Side-chain swaps in a minibinder against a universal stress protein

The target is a universal stress protein from Actinomycetes, or possibly one domain of it: MTIVGVDTGSRSLREADHLIHDLVDRLRLPVVACTHLIRGARPHVAVSLEFDGPWSELVDFTAGVAVGADRSGPPDLSAAAVEALAQHRVSGRAVVFPGSGGLTGGVRVGDVLARSPITRFQVIGGPDQPGPDDVLDTRDHLRPEWQAGELVLAVTPAGPGRYAPFEVPNPTPCCADHD

The starting minibinder is: MSKKELVDKLQETLNEMEEDVIKGKPPDIKKFKELLKEIEGIDPSVFKYFEQKLKKIEEFINN

Co-folded model of the target and the binder:
Amino acid sequence: MTIVGVDTGSRSLREADHLIHDLVDRLRLPVVACTHLIRGARPHVAVSLEFDGPWSELVDFTAGVAVGADRSGPPDLSAAAVEALAQHRVSGRAVVFPGSGGLTGGVRVGDVLARSPITRFQVIGGPDQPGPDDVLDTRDHLRPEWQAGELVLAVTPAGPGRYAPFEVPNPTPCCADHD
Amino acid sequence: MSKKELVDKLQETLNEMEEDVIKGKPPDIKKFKELLKEIEGIDPSVFKYFEQKLKKIEEFINN
Repeated sequence: MTIVGVDTGSRSLREADHLIHDLVDRLRLPVVACTHLIRGARPHVAVSLEFDGPWSELVDFTAGVAVGADRSGPPDLSAAAVEALAQHRVSGRAVVFPGSGGLTGGVRVGDVLARSPITRFQVIGGPDQPGPDDVLDTRDHLRPEWQAGELVLAVTPAGPGRYAPFEVPNPTPCCADHD
Repeated sequence: MSKKELVDKLQETLNEMEEDVIKGKPPDIKKFKELLKEIEGIDPSVFKYFEQKLKKIEEFINN
């Protein structure tokens, strides 16, 4: 198992998500990939990736890359890559994870738990926990978060036996239409 | 303001604050805290969720 930090100085979560998809496409392996907010004089977003396989496809000397004790690229970017590496599975939003490609449209809660690393739902705005036959309306955008080694998806009730992700990264036409 | 409208406003304001901190701009924490006060007595799970998010934003900009 290899864990790699990568930093290209992304200025938005959307740019960092795009970077993740590009890197995952290069690897062509099952990946856990997360975004991490980086503090400093120039705040930005770095990423971390975990996979079983060679990491040579990720080496890019214009980007900061960190693997174990190895560092490459511009010093500021490689330092942020080290921070992202250290935060992997500790914090951050998971963008790609095993099973994430199949979590589109409406899916059974039981299938989410069986087919992905998501182990817990944080229910916002309701007293009940999702049962295995309840439906998650993924809205094709799931960003569960790492909380101390546990991958947690915040959800809200969306009708009888139905839930939707609570977080929306930007206003969507659905949310905007009702405000 | 209805509960739904208040939650939507909290989400929108949180998204704006996250974008602001990533771009090195001061987030409007005062606006967010005012919205938190409104939801506090209405729904404790919503309050707790957004309070946790605010703490992360404050830690990010203060350290």

All structures and outcomes described here are computed, and none has been measured in an experiment.

Round 1 makes E18R/I22V in the first helix of the starting design, which is the reference until something betters it. Binder E18 forms a salt bridge with target R93, and I22 nestles among target R11, L13, L37, H44 and V45. Predicted affinity falls sharply. The model cannot place the variant reliably. Arginine would face a like charge and valine would fill less space, so either swap could be responsible.

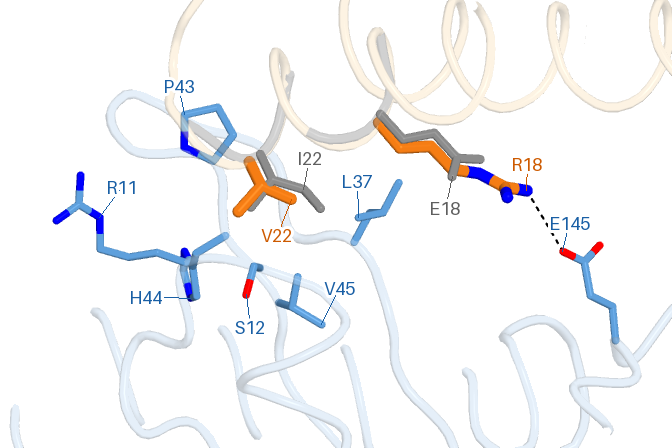
E18R/I22V near target R11, L37, H44, V45 and E145, with old side chains gray, new ones orange and target residues blue. Dashes in these pictures mark polar contacts in a single prediction; the text follows the consensus of the predictions, so the two can differ.

Round 2 tries K3Y/K53R. Binder K3 only grazes target G125, while K53, in the third helix, pairs with target E145 and E167 and lies close to R93. The variant is a much poorer predicted binder, with no dependable placement. Arginine keeps the charge, but its broader tip may fit badly beside R93, and the tyrosine could equally be at fault.

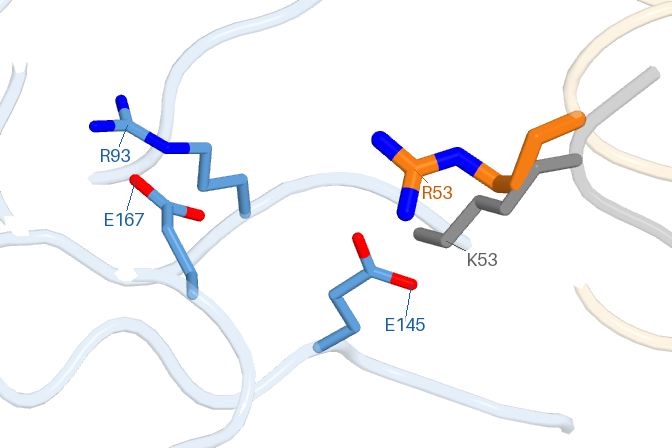
K53R with target R93, E145 and E167.

In round 3, V21E changes a first-helix valine that just brushes target P43. Predicted binding is greatly reduced, and the binder's position becomes uncertain. So light a contact is unlikely to be missed this much; more probably, a carboxylate is unwelcome near the nonpolar target P43 and L37.

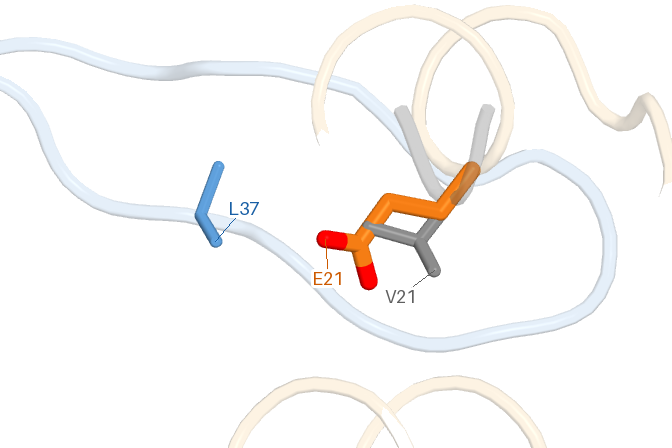
V21E beside target L37.

Round 4 makes I22E, at the isoleucine that rests against target L13, L37, V45 and their neighbors. By the model, this design is far less likely to bind, and no clear docking emerges. Glutamate would have to give up water to enter a largely hydrophobic site, a cost that nearby target R11 apparently cannot repay.

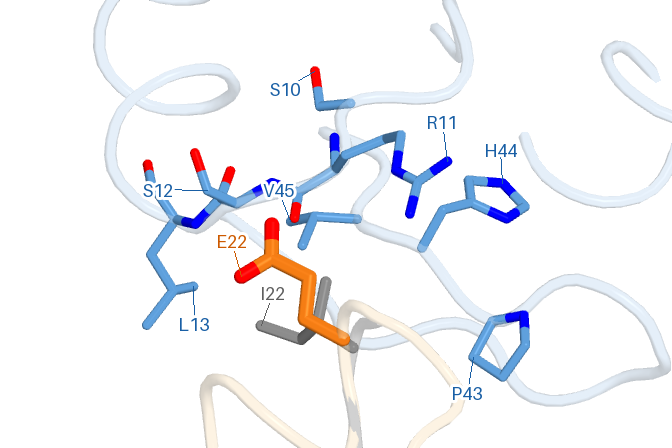
I22E overlaid on the reference pose, with target R11, L13, H44 and V45.

Round 5 combines I22M/K23N, changing the same isoleucine and a lysine that lightly touches target R11. Predicted affinity drops steeply, and the complex is poorly defined. Methionine is hydrophobic but unbranched and flexible, so the site may prefer isoleucine's shape, although K23N clouds that reading.

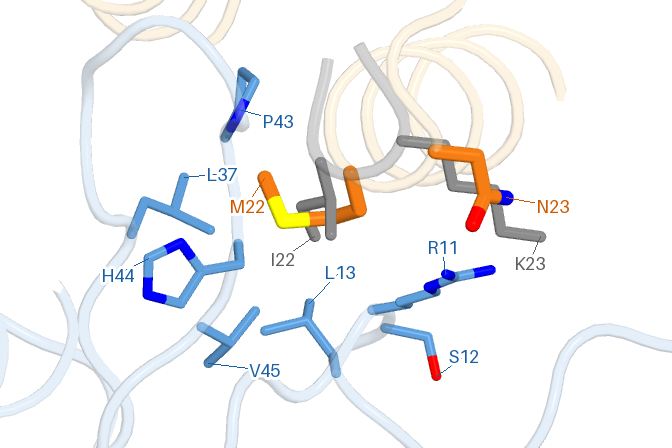
I22M/K23N with target R11, L13, L37, H44 and V45.

Round 6 takes on two third-helix aromatics with Y49F/F60R. Binder Y49 lies against target I124, F166 and E167 and hydrogen-bonds to E167. F60 covers target L37, I38, R39 and P43, with a backbone hydrogen bond to R39. The result is a far poorer predicted binder that the model cannot seat with confidence. Trading a nonpolar ring for a positive charge beside target R39 looks costly, but the missing tyrosine hydroxyl may also matter.

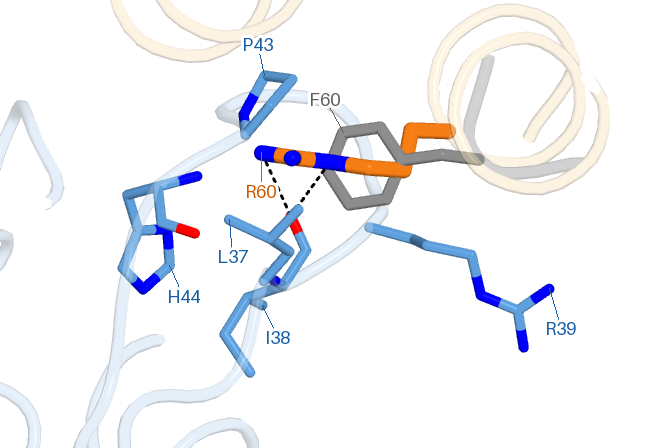
F60R with target L37, I38, R39 and P43.

Round 7, V7A, shortens a first-helix residue that leans on target F166. Predicted binding is reduced. Alanine hardly reaches the ring, and farther away binder F60 loses its backbone hydrogen bond to target R39. The valine methyls probably supply useful hydrophobic contact and help hold the binder in position.

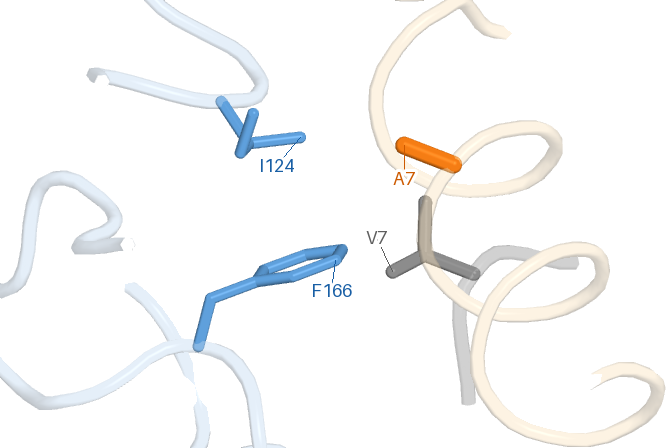
V7A with target I124 and F166.

Round 8 pairs S45I/F60Y. Binder S45, early in the third helix, hydrogen-bonds to the backbone of target G125, and F60 sits on the target patch around L37 and P43. The model finds binding much less likely and offers no trustworthy arrangement. Isoleucine cannot make serine's side-chain bond, and tyrosine brings a hydroxyl to a mostly nonpolar patch; their effects cannot be separated.

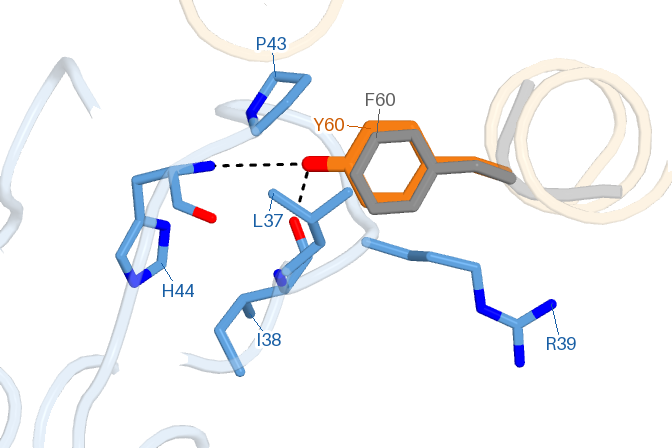
F60Y with target L37, I38, R39 and P43.

Round 9 makes Y49H alone, replacing the ring that meets target I124, F166 and E167. Predicted affinity falls, and the variant has no well-defined placement. Histidine is smaller and more polar, so it presumably covers these residues less well than tyrosine does.

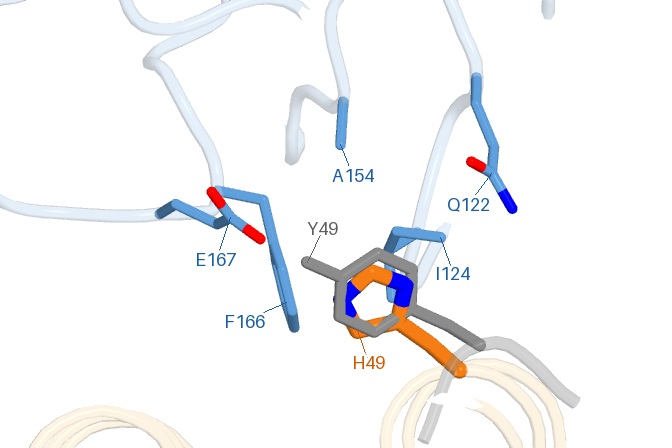
Y49H with target Q122, I124, A154, F166 and E167.

Round 10 puts two arginines into the first helix with K3R/E19R. Binder K3 skims target G125, and E19 has no consistent partner. Predicted binding is strongly reduced, with the docking left unresolved. The old contacts do not explain this, though reversing the charge at 19 could be unfavorable near target R11.

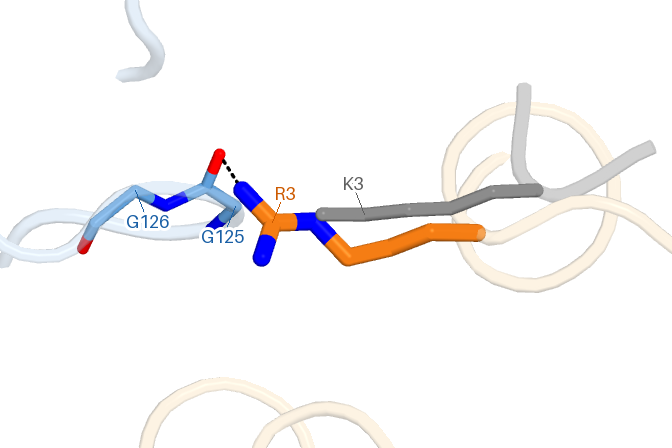
K3R with target G125 and G126.

In round 11, Q11L replaces a first-helix glutamine that hydrogen-bonds to the backbone of target F166. This is a much better predicted binder, and it becomes the reference. Leucine lies against target F166, E167 and V168. Binder Y49 loses its hydrogen bond to target E167, and K53 loses both its salt bridge to E167 and its unfavorable closeness to R93. Burying nonpolar surface on this loop seems to be worth more than the polar bonds given up, and the eased repulsion may help.

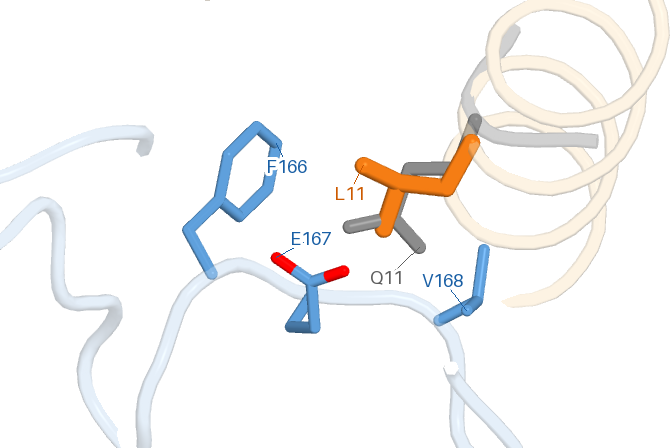
Q11L with target F166, E167 and V168.

Round 12 applies L11Y/D43M to the Q11L reference. Binder L11 contacts target F166 through V168, while D43, in a loop, only skirts target G125. Predicted affinity falls a long way, and the model settles on no reliable complex. Tyrosine may be too bulky where leucine fits, but the loss of the loop aspartate could also be the cause.

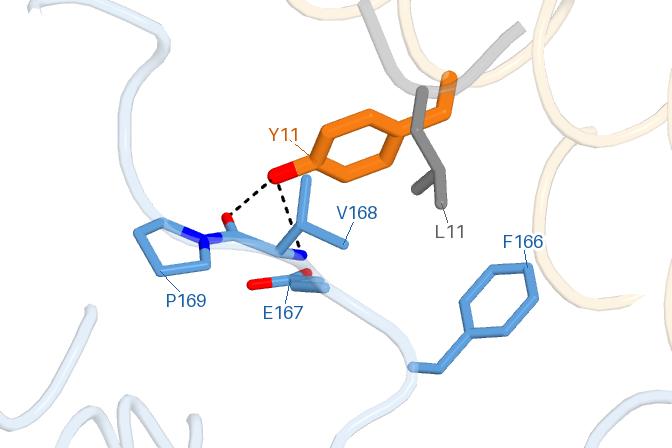
L11Y with target F166, E167, V168 and P169.

Round 13 tests N15Y/F60I. Binder N15, in the first helix, is in marginal contact with target V168, and F60 spans target L37, I38, R39 and P43. Predicted binding is greatly reduced. Y15 hydrogen-bonds to the backbone of V168, but I60 retains only L37 and P43. Binder L11 also slips off target F166, and I22 off target H44. The bonds from binder Y49 and K53 to target E167 return, as does K53's approach to R93. Lost packing seems to outweigh the added polar bonds, whichever swap drives the shift.

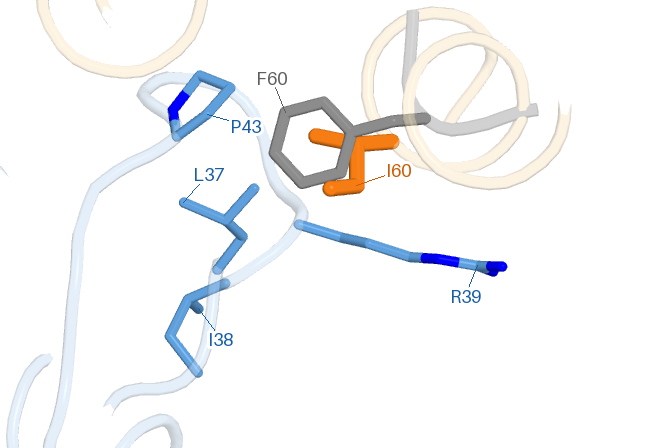
F60I with target L37, I38, R39 and P43.

Round 14 brings Y49I/E59W to the third helix. Binder Y49 now rests on target I124 and F166, and E59 has only a glancing contact with target R39. The design is far less likely to bind, by the model, and its position is uncertain. Isoleucine may lack the reach and flat face of tyrosine, though the bulky tryptophan could contribute too.

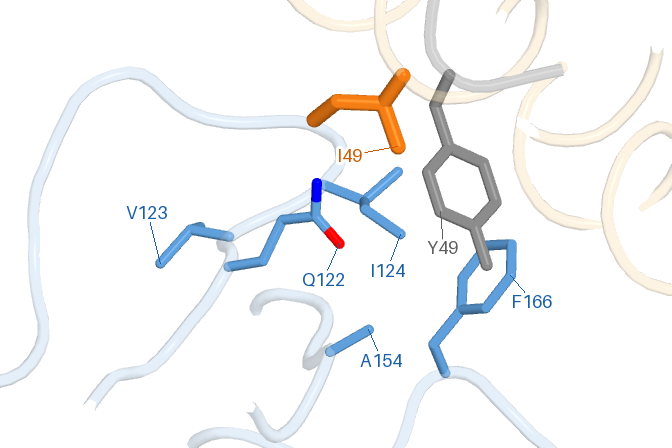
Y49I with target Q122, I124, A154 and F166.

Round 15 makes E19T/N63Y. In the reference, binder E19 brushes target S12 and L13, and the terminal N63 brushes target R39. The variant is a much poorer predicted binder. T19 has no lasting contact, while Y63 lies against R39. These changes do not account for so large a drop, though both replacements of E19 so far have removed an acid, which may count.

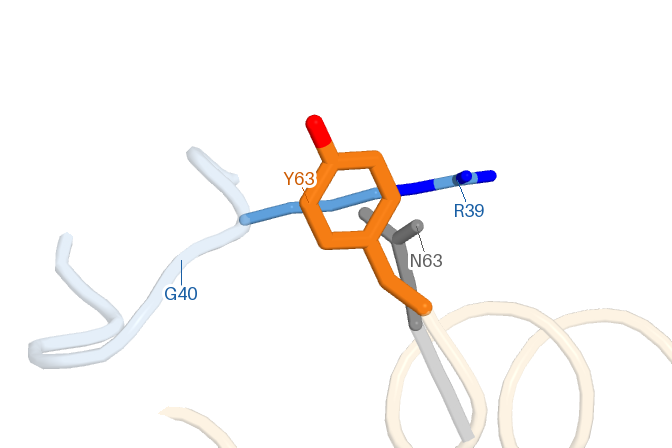
N63Y with target R39 and G40.

Round 16 tries V21A/E59A, at binder residues that only graze target P43 and R39, respectively. Predicted affinity rises, and both swaps join Q11L in the reference. The alanines keep the same faint contacts, while binder N15 now settles against target V168. Small, helix-favoring residues at the rim may let the binder sit more snugly, but neither swap can be credited alone.

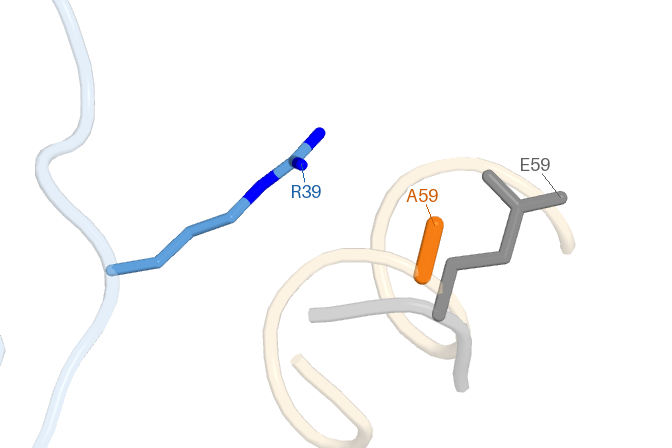
E59A beside target R39.

Round 17 makes F50L/N62F near the middle and end of the third helix. Binder F50 contacts target F166, and N62 has no regular target partner. Predicted binding is improved, and both swaps are kept. L50 still meets F166, F62 makes no persistent contact, and binder S45 regains its hydrogen bond to the backbone of target G125. Leucine may fit around F166 more comfortably, but the contacts do not show which swap helps.

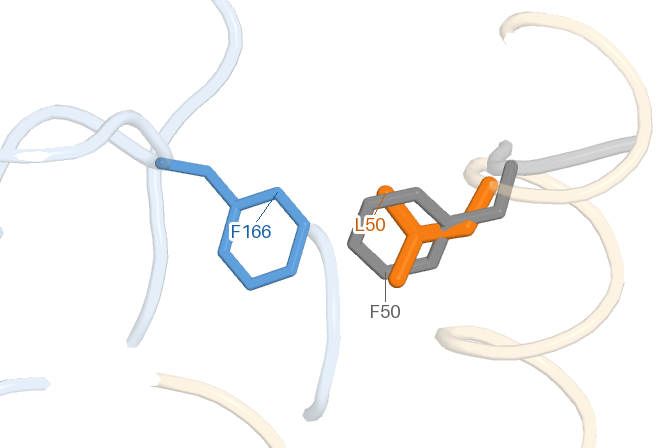
F50L beside target F166.

The best design overall carries Q11L/V21A/F50L/E59A/N62F. It is a far better predicted binder than the starting design, and the model is confident of its interface. Its sequence is: MSKKELVDKLLETLNEMEEDAIKGKPPDIKKFKELLKEIEGIDPSVFKYLEQKLKKIEAFIFN

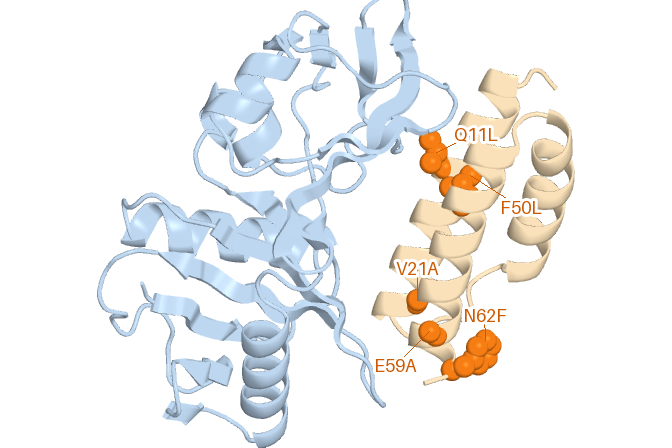
The whole final complex, with the target pale blue, the binder pale orange and side chains that differ from the start as orange spheres.

For this target, the predictions favor hydrophobic cover of two patches. Around target F166, binder V7, L11, V46, Y49 and L50 carry the contact, with Y49 extending to target Q122, I124 and A154, and N15 resting on V168. The clearest preferences are leucine over glutamine at 11, valine over alanine at 7 and tyrosine over histidine at 49. Around target L37, they favor isoleucine at binder 22 and phenylalanine at 60, although F60 was only ever changed alongside another residue.

The favored design also keeps a few polar links: an acid at binder 18 for target R93, lysine at 53 for target E145, serine at 45 for the G125 backbone, and a backbone bond from N63 to target R39. Alanines suit the rim at binder 21 and 59, at least together. The predictions argue against glutamate at 21 or 22 and, less certainly, against removing the acid at 19, putting a large ring at 11, or gaining polar bonds at the expense of hydrophobic packing.